Designing an antibody against a DUF1937 protein

The target is a bacterial DUF1937 domain-containing protein: MEKGLYYLAMPYQGTEEEKKYRTELSLKAVTEFLRQGIHVFAPLNYVNKIAEELALPSLEKRRGIVLPYLLDFLRVSKGMVVISMDGWENSWGVQQELKFCHEMQIPIYNMKPEQIYDDLAKILSAPLDQKQLNELLE

The starting antibody Fv, with its heavy (HC) and light (LC) chains each numbered sequentially, is: VH: QVQLQQSGAELMKPGASVKISCKATGYTFTKYKIAWVKQRPGHGLEWIGEIEPKKGKTNYNEKFKGKATFTADTSSNTAYMQLSSLTSEDSAVYYCAREPLGTRNFEYWGQGTTLTVSS VL: DIQMTQTTSSLSASLGDRVTISCRASQDVYNLLNWYQQKPDGTVKLLIYYAYILRSGVPSRFSGSGSGTDYSLTISNLEQEDIATYFCQQFSDSTVTFGGGTKLEIK

Predicted structure:
Amino acid sequence: MEKGLYYLAMPYQGTEEEKKYRTELSLKAVTEFLRQGIHVFAPLNYVNKIAEELALPSLEKRRGIVLPYLLDFLRVSKGMVVISMDGWENSWGVQQELKFCHEMQIPIYNMKPEQIYDDLAKILSAPLDQKQLNELLE
Amino acid sequence: QVQLQQSGAELMKPGASVKISCKATGYTFTKYKIAWVKQRPGHGLEWIGEIEPKKGKTNYNEKFKGKATFTADTSSNTAYMQLSSLTSEDSAVYYCAREPLGTRNFEYWGQGTTLTVSS
Amino acid sequence: DIQMTQTTSSLSASLGDRVTISCRASQDVYNLLNWYQQKPDGTVKLLIYYAYILRSGVPSRFSGSGSGTDYSLTISNLEQEDIATYFCQQFSDSTVTFGGGTKLEIK
């Protein structure tokens, strides 16, 4: 496992209950990474209130403002960890992040929600290979 | 090796119709939209509209409603644009371009098809 | 329709120069703006999308900047292959509009 900043990606959009669960799950994951001495940036815990304050008129316009900002964090990250809950492959945001990682040669690590309390350094030793990445990018 | 191969140059009379083809290779044709763009000297680039080949769903720039008609043949991976009631204003280079669903980033472009309408 | 204006229609610069091409929208486009390169032979390439994101395979000397109604494409260390016309394109409403283009020549 390489030391440095990692980027935590996961799906967000859904019902209000799904959004609440996903925000809490993201916070639990960041907290556990920190307990294990691993530093992650989690967009879900950082940008949601900023997006509310921006008060943009549509999801599309919000994506226009927020996506480049998030990708600047990803650009300086050692790798991206994706929490692969149901439907994660079809998330617009995760697809943009996957494509960016592929283009910039940033390693991608897959983790299921139930693995948050596992040995996270071991998870960060096994990046997705090219075949797995190609399948996700469709 | 995504490639969009357009049909060749056309010389047409006013009042006629023309059909320009755009054959797609190197990707799954039904997973992306095809956009059409017009370029006249001194007028820059104009978006004509787009088609989703899987559903046949079209979206036209209001300026080109009644002028342009899009179709797609998923068995041959080819998109078509028909231009009707041609006038000299239709003389231009026409491009097709691939775009992802949910955005209008024209990622790959055809080589262009020159249409000349002369009286 | 949102009007896209590239005030400079033609620009001449020397090899190695830093060049900035401007694009103004008639209203906020919220970074829903792309930059294209059209070579003299007519081939068109997407360079930058969402105002800032560099397309894979595009040299790092290209960059995008700006916000709201004012956007720019910058080419650092100009090279011979950069001879082309550059277009901005917005997609923040139901239609797509392009700027008029800026033709870049090397003296």

All structures and binding effects described here are computed, and none has been measured.

What do HC Lys31Tyr in CDR-H1 and LC Leu32Pro in CDR-L1 do? The variant is predicted to bind far worse, and the starting design remains the incumbent. HC Lys31 only grazes target Glu138, whereas LC Leu32 rests against target Glu60, Lys61 and Gly64. The variant has no reliable docking position. Proline may distort a contacting loop, though the changes cannot be separated.

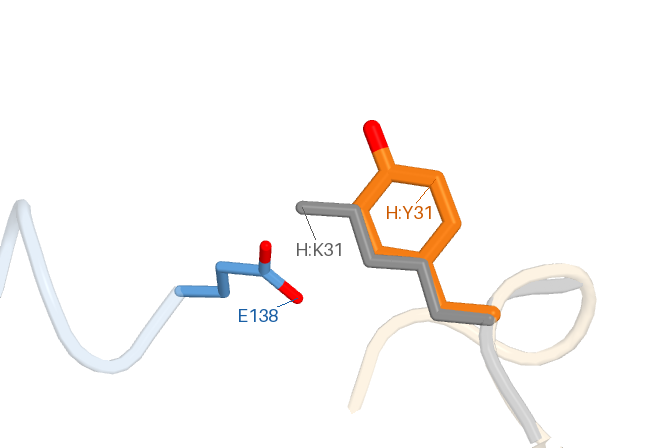
HC Lys31Tyr near target Glu138, laid onto the earlier pose, with the old side chain gray, the new one orange and the target blue. These views use one predicted model apiece and draw its polar contacts as dashes; a bond that most other predictions lack is treated as absent in the text.

How about HC Lys57Thr in CDR-H2 with HC Pro100Ser in CDR-H3? Predicted binding is improved, and both changes carry forward. Position 57 makes no lasting contact either way, and HC Ser100 merely brushes target Lys99. The gains lie elsewhere: HC Lys31 and Tyr32 hydrogen-bond to the backbone of target Leu136 and Leu137, respectively, and HC Leu101 meets target Gln95. Removing proline may let the loop settle differently.

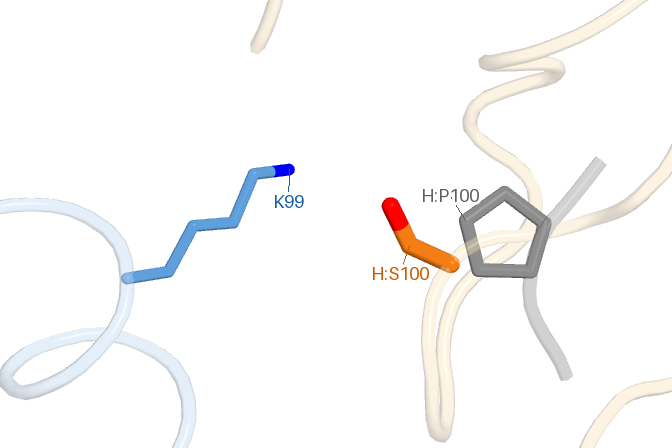
HC Pro100Ser beside target Lys99.

What follows from LC Tyr49Asn, in the framework, and LC Tyr52Phe, in CDR-L2? Predicted affinity falls, so the incumbent stays. LC Phe52 keeps the contact with target Pro68, but the shorter LC Asn49 loses tyrosine's hydrogen bond to target Glu103 and only skims Gln96. The newly gained HC contacts also vanish, suggesting a shift across the interface.

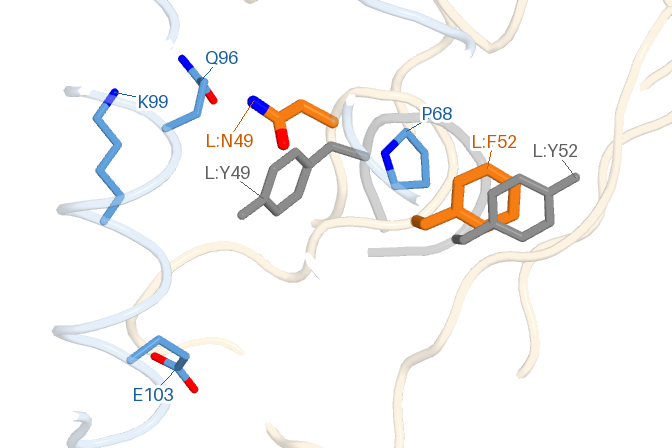
LC Tyr49Asn and Tyr52Phe with target Pro68, Gln96, Lys99 and Glu103.

What if CDR-H3 takes HC Ser100Pro and Glu107Ala? The calculation disfavors the pair, and neither is kept. Alanine cannot form the salt bridge that HC Glu107 makes with target Lys99, and the restored proline has no stable contact. The HC contacts with target Gln95, Leu136 and Leu137 disappear again. Lost charge pairing and a stiffer loop could each contribute.

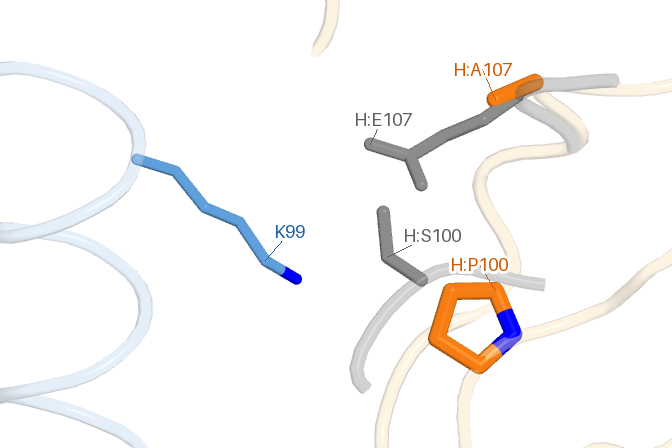
HC Glu107Ala and Ser100Pro near target Lys99.

How do LC Tyr30Leu in CDR-L1 and LC Leu54Pro in CDR-L2 fare? Predicted binding is sharply reduced, leaving the incumbent in place. LC Tyr30 spreads its ring over target Leu56, Pro57, Lys61 and Ile65, while LC Leu54 makes no regular contact. The variant has no convincing pose. Leucine may cover that patch poorly, or proline may disturb CDR-L2.

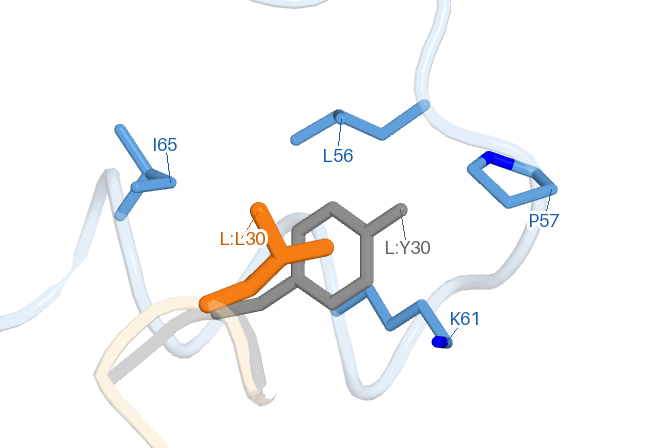
LC Tyr30Leu with target Leu56, Pro57, Lys61 and Ile65.

What comes of HC Leu101Phe in CDR-H3 with LC Tyr52Arg? This variant is predicted to bind better and becomes the incumbent. Where leucine lies against target Gln95, HC Phe101 also reaches Asn90 and Trp92, and its backbone hydrogen-bonds to Gln96. LC Arg52 stays on target Pro68 and adds a salt bridge to Asp72. Nearby, the HC Gly102 backbone bonds to target Trp92, although LC Ile53 leaves target Leu67. Both the broader ring and the new charge pair plausibly help.

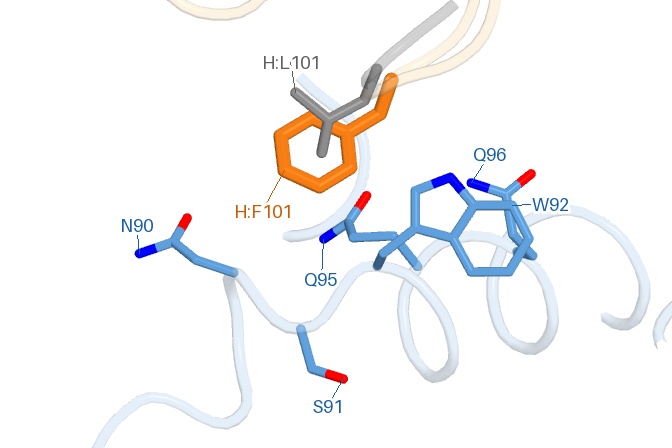
HC Leu101Phe among target Asn90, Trp92, Gln95 and Gln96.

What about LC Asn31Thr, Leu32Ile, Arg52Phe and Leu54Ile, spread over CDR-L1 and CDR-L2? Predicted affinity drops, and the set is discarded. LC Thr31 keeps the hydrogen bond to the backbone of target Gly64 but packs less against it, and LC Ile32 matches leucine's contacts. LC Phe52 still touches target Pro68 but cannot pair with Asp72, while position 54 remains peripheral. LC Tyr49 also loses its bond to target Glu103. Several small losses may add up.

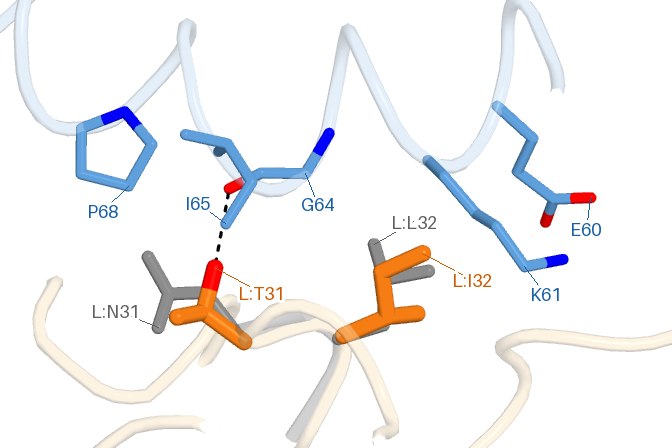
LC Leu32Ile and Asn31Thr along target Glu60, Lys61, Gly64 and Ile65.

What happens with LC Tyr30Ser and, in CDR-L2, LC Arg55Asn? The variant is strongly disfavored by the calculation, and the incumbent stands. No dependable pose emerges. LC Arg55 hardly reaches target Glu103, while serine is much too small to replace the LC Tyr30 ring on target Leu56, Lys61 and Ile65. Both replacements of this tyrosine accompany steep predicted losses, which suggests the ring matters, though neither comes alone.

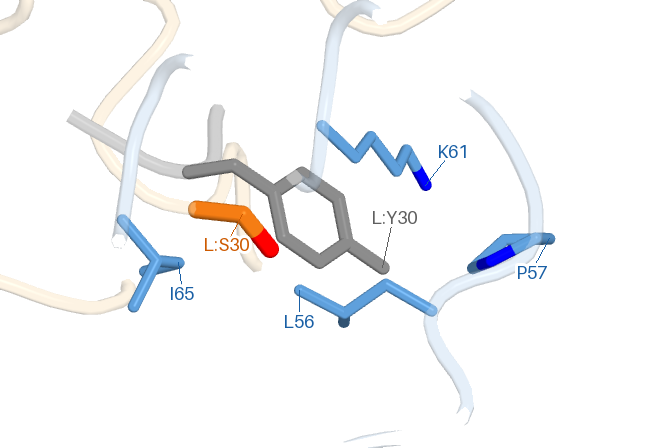
LC Tyr30Ser with target Leu56, Pro57, Lys61 and Ile65.

Where do the neighboring changes LC Tyr49Gln and Tyr50Pro lead? Predicted affinity falls steeply, and both are dropped. In the incumbent, LC Tyr49 bonds to target Glu103, and LC Tyr50 in CDR-L2 sits against target Gly64, Leu67 and Trp92. The variant cannot be placed with confidence. Removing both rings while constraining the backbone probably dismantles this binding surface.

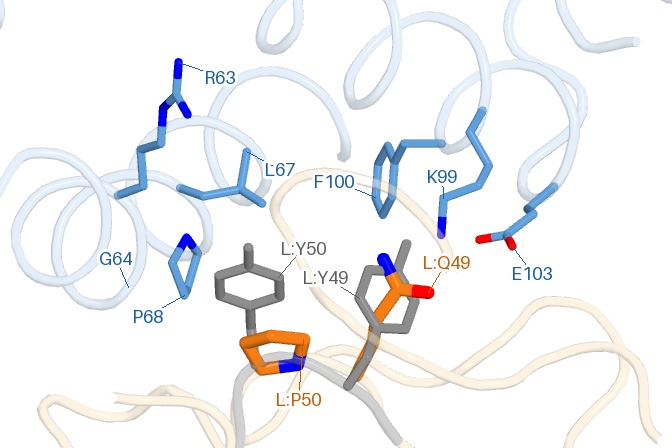
LC Tyr50Pro and Tyr49Gln, laid onto the earlier pose, near target Gly64, Leu67, Pro68 and Glu103.

How does LC Tyr49Trp with LC Leu54Gln compare? Predicted binding is essentially unchanged, so the incumbent is retained. LC Trp49 gives up the bond to target Glu103 and just grazes Gln96, and LC Gln54 loses leucine's faint contacts. LC Arg55 now forms a salt bridge with target Glu103 but also nears the like-charged Lys99. These effects may cancel, and the tyrosine's hydrogen bond appears dispensable.

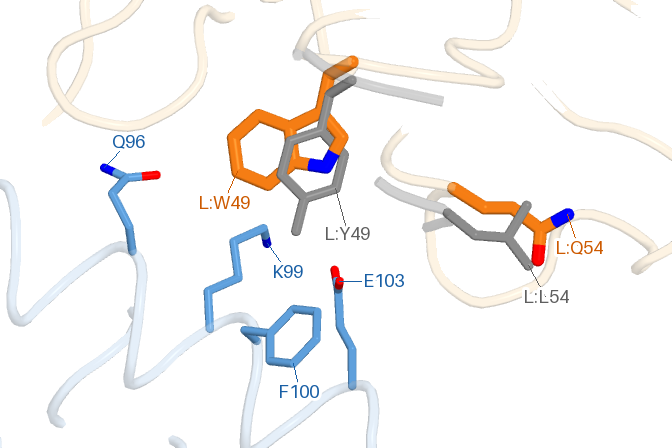
LC Tyr49Trp and Leu54Gln near target Gln96, Lys99, Phe100 and Glu103.

What results from HC Ile34Met in CDR-H1, HC Thr103Asp in CDR-H3, LC Arg55Phe and LC Ser92Ala in CDR-L3? The calculation favors this variant, and all four enter the incumbent. HC Asp103 hydrogen-bonds to and packs against target Trp92, which threonine scarcely touches; a carboxylate is a natural partner for the indole NH. HC Met34 makes no steady contact, LC Phe55 stays marginal, and LC Ala92 keeps the backbone bond to target Lys61. LC Tyr49 trades its bond to target Glu103 for packing on Lys99, LC Tyr50 gains target Pro68, and HC Gly102 loses its bond to target Trp92. The aspartate is the most visible gain, but its share is unknown.

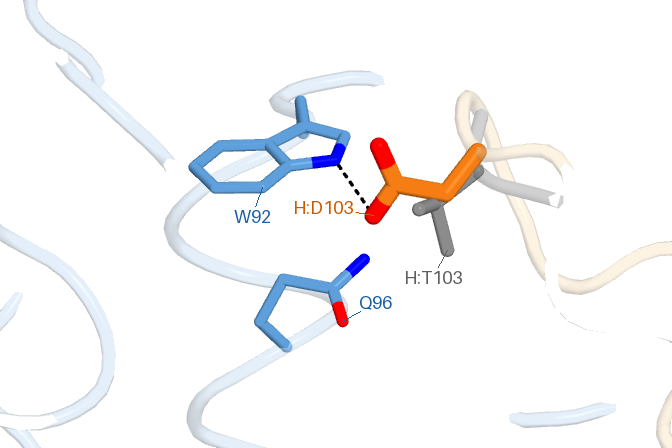
HC Thr103Asp beside target Trp92 and Gln96.

What is the effect of HC Phe101Trp and Gly102Pro with LC Arg52Ser and Ala92Phe? The variant is predicted to bind much worse and is set aside. It has no trustworthy pose. The changes enlarge the ring at target Trp92 and Gln95, stiffen the adjacent glycine, shorten the side chain on target Pro68 and add bulk near target Lys61. Any of these could spoil the fit.

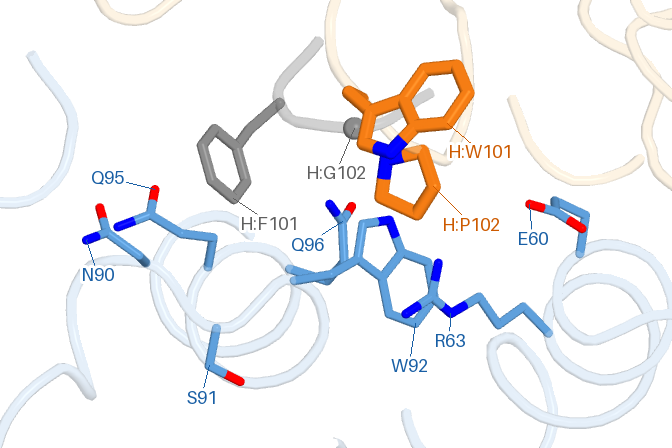
HC Phe101Trp and Gly102Pro, laid onto the earlier pose, near target Asn90, Trp92, Gln95 and Gln96.

And HC Asp103Glu with LC Asn31Arg? Predicted binding is greatly reduced, so the incumbent holds. Both original side chains are short and form hydrogen bonds, HC Asp103 with target Trp92 and LC Asn31 with the backbone of target Gly64. With the longer replacements, no clear binding arrangement is found. Glutamate may overshoot despite keeping the charge, or arginine may not fit so close to the helix.

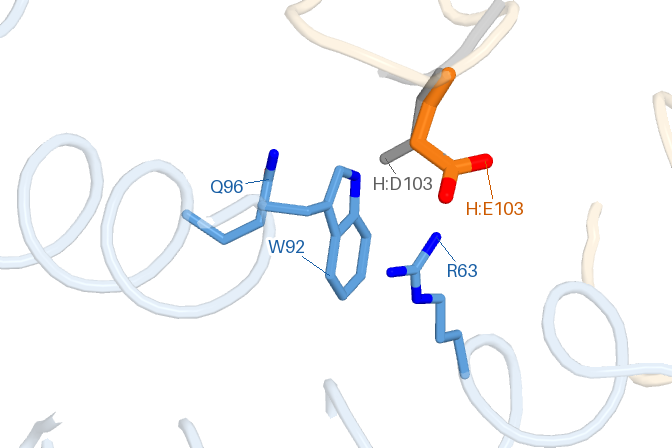
HC Asp103Glu with target Arg63, Trp92 and Gln96.

What do HC Gly102His and Glu107Arg do within CDR-H3? Predicted affinity falls a long way, and neither is adopted. HC His102 packs against target Trp92, which glycine only brushes, and HC Asp103 gains a bond to target Gln96. However, HC Arg107 loses the salt bridge to target Lys99, and HC Lys31 and Tyr32 lose their bonds to target Gln95, Leu136 and Leu137. As with alanine here, removing the acid is a likely cost, though histidine may also reshape the loop.

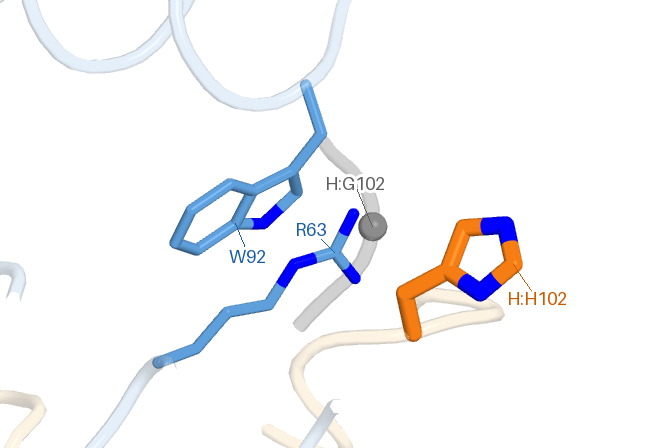
HC Gly102His near target Arg63 and Trp92.

How does LC Tyr49Trp fare alongside LC Phe55His? The pair is predicted to bind worse, and the incumbent is kept. LC Trp49 packs against target Lys99 as tyrosine does, and LC His55 is as marginal to target Glu103 as phenylalanine. LC Arg52 slips off target Pro68, but the contacts at the changed positions do not explain the decline.

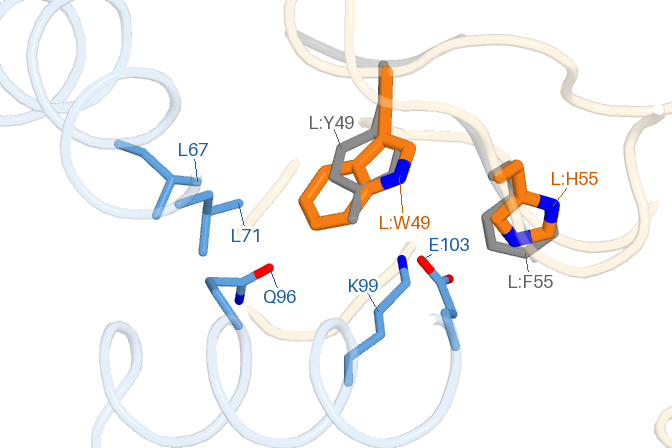
LC Tyr49Trp and Phe55His near target Gln96, Lys99 and Glu103.

The best design overall carries HC Ile34Met, Lys57Thr, Pro100Ser, Leu101Phe and Thr103Asp, with LC Tyr52Arg, Arg55Phe and Ser92Ala. It is predicted to bind far better than the start, with a confidently modelled interface. Its sequence is: VH: QVQLQQSGAELMKPGASVKISCKATGYTFTKYKMAWVKQRPGHGLEWIGEIEPKKGTTNYNEKFKGKATFTADTSSNTAYMQLSSLTSEDSAVYYCARESFGDRNFEYWGQGTTLTVSS VL: DIQMTQTTSSLSASLGDRVTISCRASQDVYNLLNWYQQKPDGTVKLLIYYARILFSGVPSRFSGSGSGTDYSLTISNLEQEDIATYFCQQFADSTVTFGGGTKLEIK

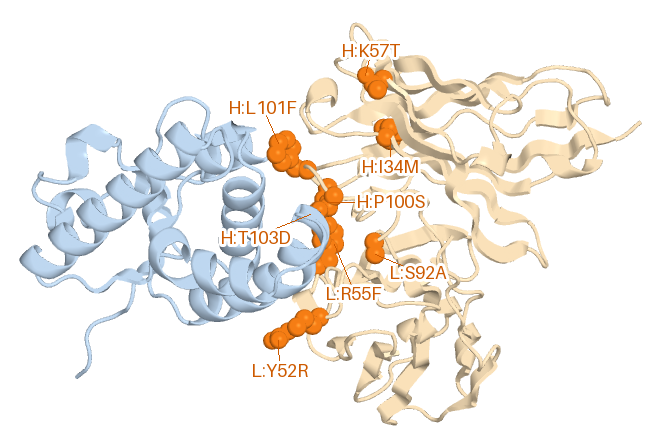
The final complex, with the target pale blue, the binder pale orange and side chains that differ from the start as orange spheres.

Because changes come in groups, individual preferences are inferences. On the heavy chain, the predictions favor phenylalanine at HC 101 against target Asn90, Trp92 and Gln95, a short acid at HC 103 for target Trp92, and glutamate at HC 107 opposite target Lys99. Serine at HC 100 and glycine at HC 102 seem to suit the loop, while HC Lys31 and Tyr32 hold the backbone of target Leu136 and Leu137.

On the light chain, they favor tyrosines at LC 30 and 50, with LC Leu32 and Ile53, to cover the target surface from Leu56 to Leu71. Compact LC Asn31 bonds to the backbone at target Gly64, and the backbone of a small residue at LC 92 bonds to target Lys61. An aromatic ring suits LC 49 beside target Lys99. Arginine suits LC 52 over target Pro68, although its salt bridge to Asp72 is absent from the final model.

The predictions argue against putting proline into the contacting loops, shrinking the interface tyrosines, lengthening the short hydrogen-bonding side chains, and removing the negative charge that faces target Lys99.